The target was a SipL SPOCS domain-containing protein from Clostridia.

Target sequence: MNSCEYDNCFDEKEKEFFAKFKEVDRVCIGHPKPCITALLEGSVKVEVKDKKVIKHCDGFKLVVKGCKYIKIRYCSNDKCACNKIFEDIFVVPFEKTLEFCGCYMELCDLDVYVDKCSMKKLNSRCVSVESVIHVEPYFEEPKYEYWDDDWDCECKVDSCCKKKK

Starting minibinder sequence: DEELDAAFQRHAVELLQIAKRELPGSKAYVYRLSRLLERLQRFRARGDREEMLDVVDRMFRTLRSLAERVRGHPRARGLVAAMYGIVVAMRRAV

All structures and binding outcomes here were computed predictions, not experimental measurements.

The first candidate carried S26V, in the binder's second helix, and the calculation rated it about level with the start. S26 had only grazed target E140, and valine made no lasting contact. Elsewhere, binder R35 gained a salt bridge to target E136 and binder F43 met target Y113, without evident benefit. The starting design remained the current lead.

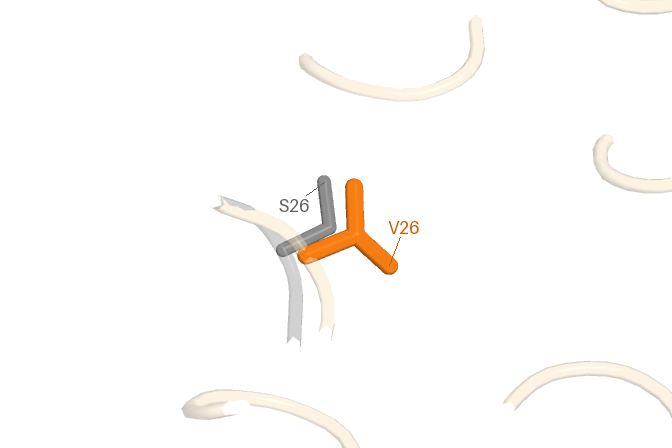
S26V with the old binder overlaid on the new pose, the old side chain gray and the new one orange; target residues, blue in close-ups, are too distant to appear here. Dashes in these pictures mark polar contacts in a single prediction; the discussion ignores those that don't recur across predictions.

R42Y, farther along the second helix, was strongly disfavored by the calculation. R42 had formed a hydrogen bond to target Y113 and a salt bridge to target D115, whereas the tyrosine variant could not be placed reliably on the target. A rigid ring may have fitted poorly where a slender, flexible chain had reached the target's strand.

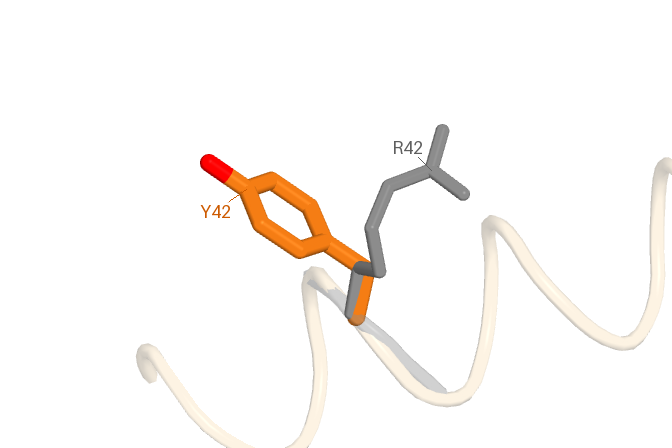
R42Y with the old binder superimposed on the new pose and no target residue near enough to show.

Y29S, also in the second helix, gave a better predicted binder. Y29 had just brushed target D109, and serine had no persistent partner. The gains lay elsewhere: binder A28 settled against target C108, binder R32 against target D109, and binder R35 formed a salt bridge with target E136. Removing a bulky ring may have let the helix seat more closely. This candidate became the current lead.

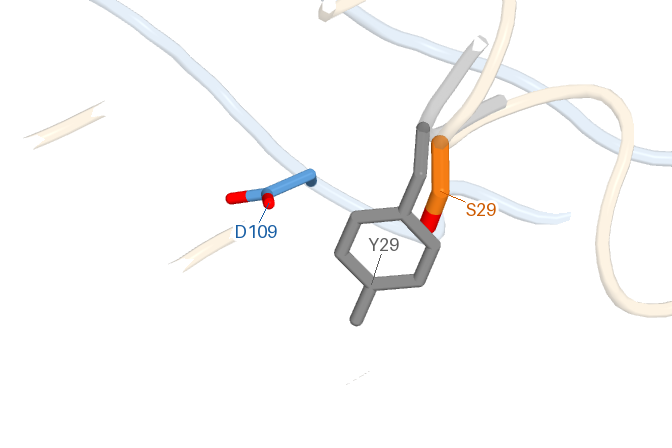
Y29S beside target D109.

The calculation heavily disfavored F60L, in the third helix. F60 had no regular contact with the target, yet with leucine there the complex had no dependable arrangement. The contacts did not explain this, although the larger side chain might have supported the binder's own fold.

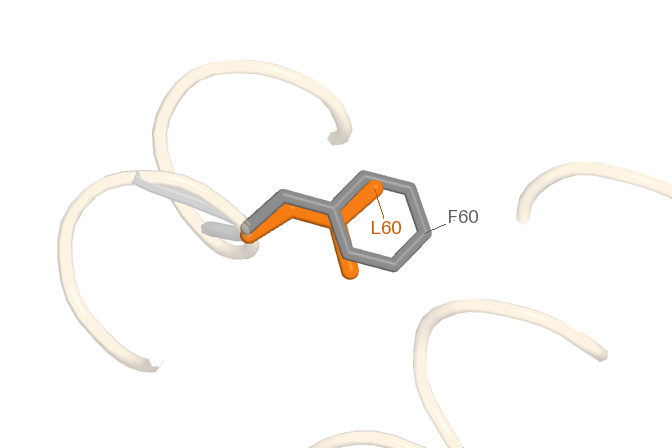
F60L with the old binder aligned to the new pose and no target residue within drawing range.

With A28Q, in the second helix, the candidate was a much poorer predicted binder than the current lead. A28 had nestled against target C108, Y138 and E140, with a backbone hydrogen bond to E140. Glutamine instead lay against target F139 and hydrogen-bonded to its backbone. The binder shifted, and its K27 no longer rested on target E140. The new bond apparently could not make up for the close approach that alanine allowed.

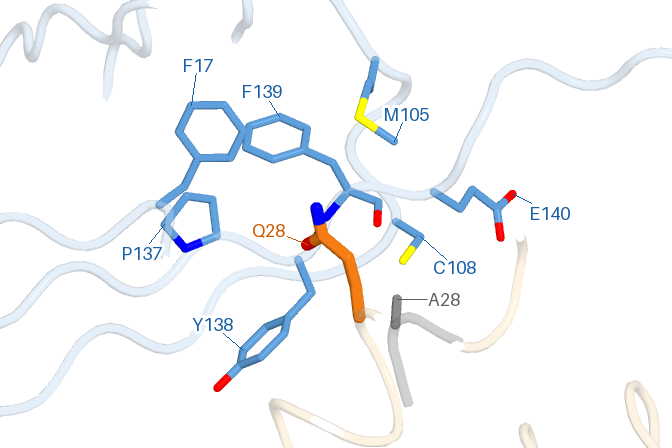
A28Q among target residues including C108, Y138, F139 and E140.

R32F, a helical turn farther on, was sharply disfavored by the calculation. R32 had lain against target D109, D111 and Y138 and formed salt bridges with the aspartates. With phenylalanine, no trustworthy pose emerged. An aromatic ring can pack against tyrosine but cannot pair with carboxylates, which suggested that this acidic patch called for a positive charge.

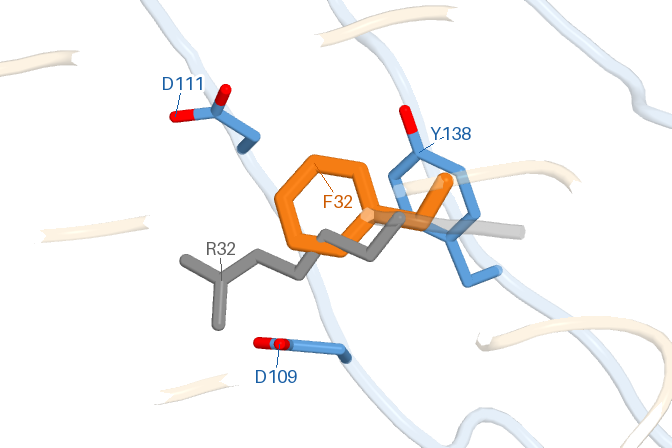
R32F with target D109, D111 and Y138.

L16Y, in the first helix, was favored by the calculation. Leucine had made no sustained contact, but tyrosine fitted against target F10, D11 and E14, hydrogen-bonding to the D11 backbone and to the D11 and E14 side chains. The pose shifted, bringing binder Q9 onto target Y6 and binder V13 onto target C9 and F10. In exchange, binder K27 lost its packing on target E140 and its salt bridge to E141, and binder A28 left target C108. Engaging the target's N-terminal region seemed to outweigh these losses, and L16Y joined Y29S in the current lead.

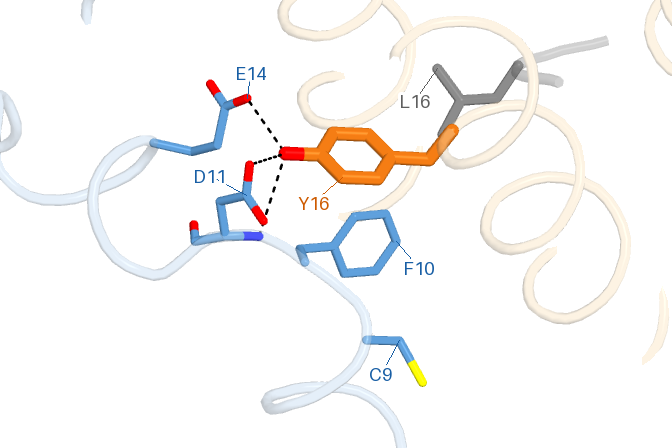
L16Y alongside target C9, F10, D11 and E14.

Reversing a charge at the start of the first helix with E2R left predicted binding essentially unchanged. Neither side chain held a contact with the target, which probably explained the indifference. Binder Y31 gained packing against target K15, but the replacement was not carried forward.

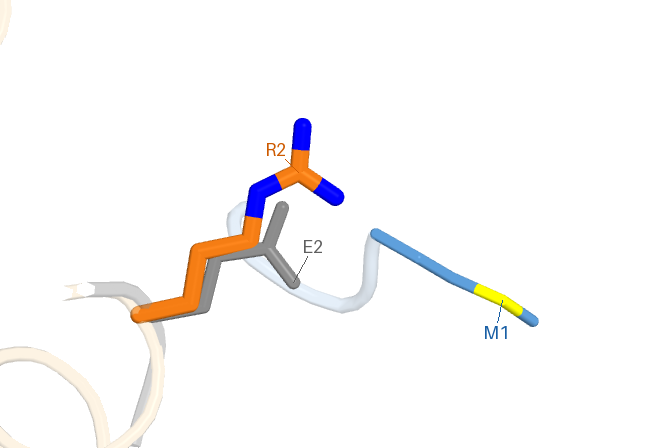
E2R shown with target M1.

G25D, early in the second helix, made a far poorer predicted binder. Glycine had only skimmed target E140, and the aspartate variant had no well-defined position on the target. Aspartate could have been repelled by that glutamate, or the backbone may have needed glycine's flexibility; so faint a contact could not settle the cause.

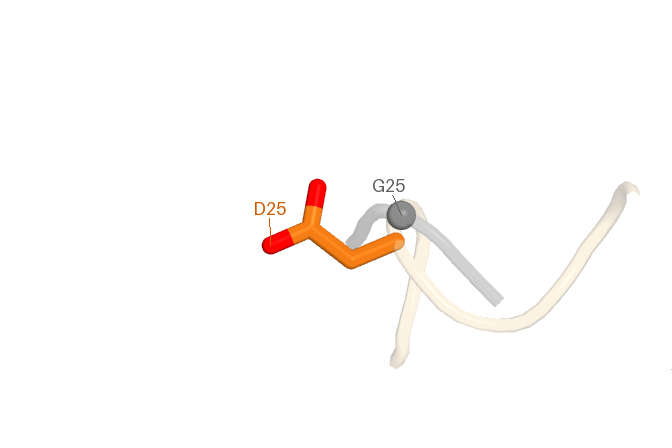
G25D with the old binder laid over the new pose and no target residue close enough to draw.

The next candidate, Q17I in the first helix, was strongly disfavored by the calculation. Q17 had hydrogen-bonded to the backbone of target C9, and with isoleucine the binding mode became uncertain. A branched hydrocarbon cannot supply that bond, which plausibly helped hold the first helix against the target.

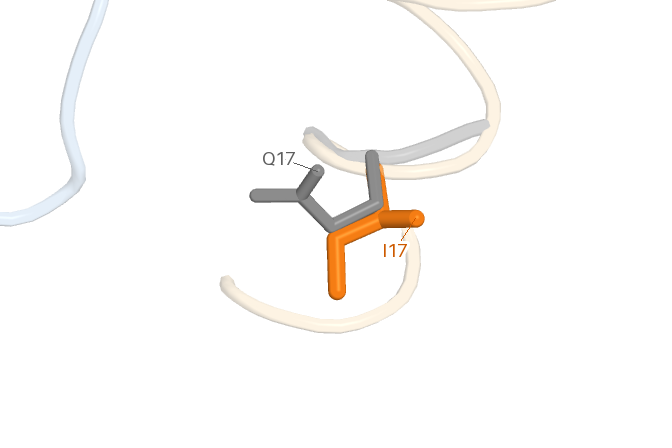
Q17I in an overlay of the old binder on the new pose, with no target residue near enough to include.

R39M, in the second helix, resulted in a much poorer predicted binder. In the current lead R39 had leaned on target Y113, while the methionine variant yielded no reliable complex. Packing alone hardly explained this, since methionine can also lie against a ring. The charge may have mattered near target D111 and E136, which had been its salt-bridge partners in the starting design.

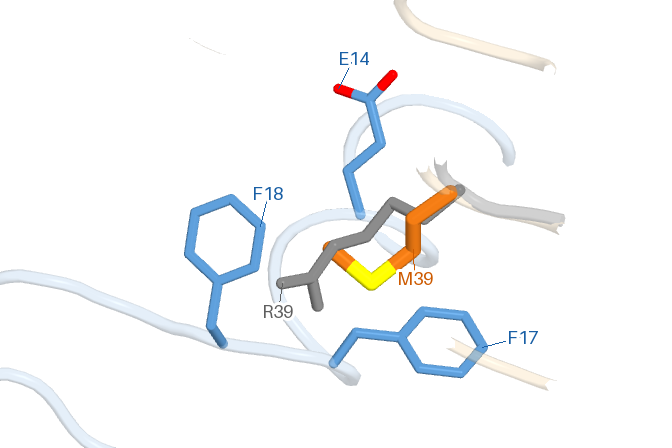
R39M with the old binder overlaid on the new pose and target E14, F17 and F18 drawn.

A28R, in the same helix, was disfavored by a wide margin in the calculation. A28 had still sat against target Y138 and E140, keeping its backbone hydrogen bond to E140, but arginine left the binder without a credible placement. Although its charge could in principle complement E140, it fared badly as glutamine had, pointing to a lack of room for long side chains.

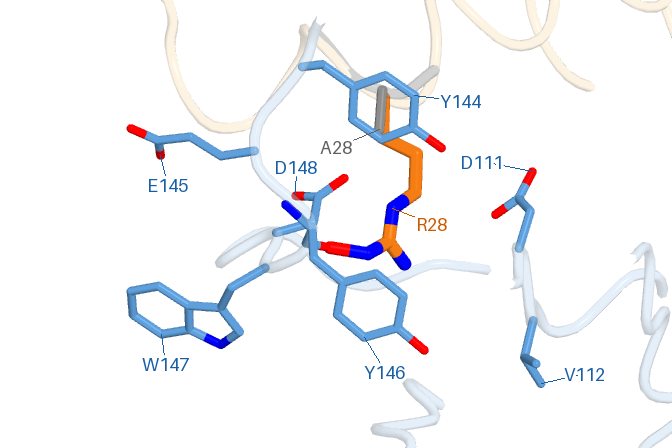
A28R with the old binder superimposed on the new pose, showing target D111, V112 and Y144 through D148.

Y16F removed the hydroxyl from the first-helix tyrosine and gave a poorer predicted binder. Phenylalanine still touched target F10 and D11, but the hydrogen bonds to D11 and E14 disappeared, along with the packing on E14. Binder K20 also lost its salt bridge to target D11. Because the ring was retained, the comparison implied that the hydroxyl contributed in its own right.

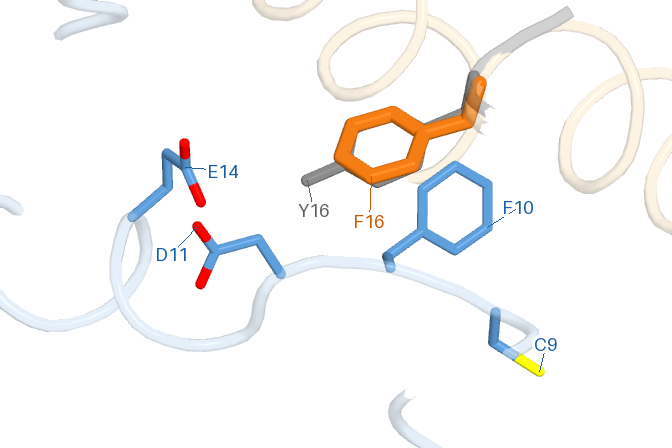
Y16F alongside target C9, F10, D11 and E14.

R32A, in the second helix, was strongly disfavored by the calculation. Alanine kept contact with target Y138 but gave up arginine's packing on D109 and its salt bridges to D109 and D111. The binder moved: its Y31 reached target D7 and K15, and its R35 paired with target D7. Meanwhile binder Q17 lost its bond to target C9, and binder K27 its links to target E14 and E140. Neither a large nor a small nonpolar residue had substituted for arginine, strengthening the case for charge pairing here.

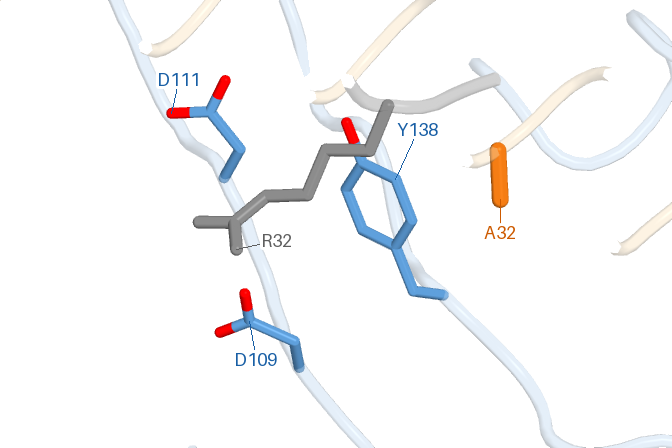
R32A with target D109, D111 and Y138.

R42M, in the second helix, produced a better predicted binder and became the current lead. R42 had by then retained only its hydrogen bond to target Y113, and methionine traded this for packing against the same residue. A flexible, unbranched side chain can mold itself to an aromatic ring, which may be why methionine suited the site where tyrosine had not, though R42Y was tried in an earlier background.

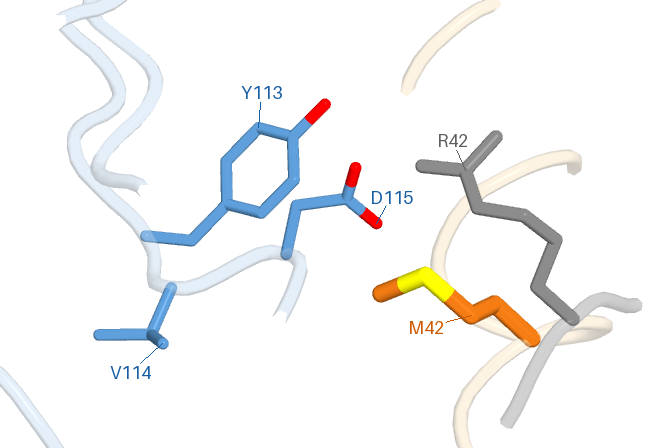
R42M next to target Y113, V114 and D115.

The best design overall combined L16Y, Y29S and R42M. It was a far better predicted binder than the start, with a confidently modelled interface.

Final sequence: DEELDAAFQRHAVELYQIAKRELPGSKASVYRLSRLLERLQMFRARGDREEMLDVVDRMFRTLRSLAERVRGHPRARGLVAAMYGIVVAMRRAV

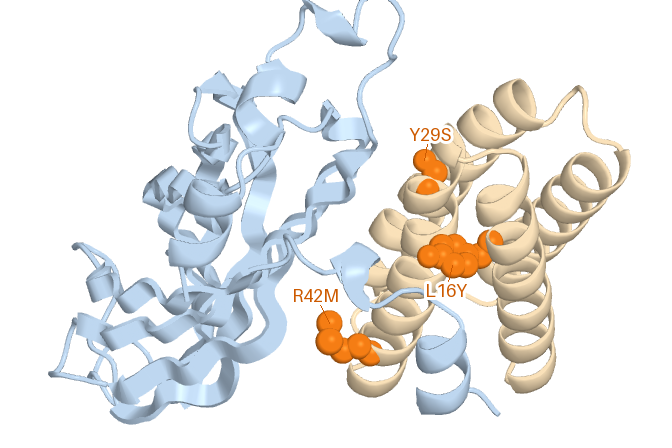
The whole final complex, with the target pale blue, the binder pale orange and the side chains changed by L16Y, Y29S and R42M as orange spheres.

Taken together, the predictions favored a binder that spanned the target's N-terminal region and its acidic strands. The N-terminal region called for a ring with a hydrogen-bonding hydroxyl at binder position 16, facing target F10, D11 and E14, and a polar side chain at 17 for the backbone of target C9. Around these, binder Q9, V13, Y31 and S34 supplied packing, while binder K20 and K27 paired with target D11 and E14.

Along the strands, the favored design met carboxylates with arginines: binder R32 with target D109 and D111, binder R35 with target E136, binder R39 and R58 with target D111, and binder R46 with target D115. Binder E50 added the reverse pairing with target K45. The calculations preferred small side chains at binder positions 28 and 29 and a flexible nonpolar one at 42, against target Y113. They argued against nonpolar replacements at 17, 32 and 39, long side chains at 28, tyrosine at 42 and loss of the hydroxyl at 16. They also favored keeping binder G25 and F60, even though these had little or no contact with the target.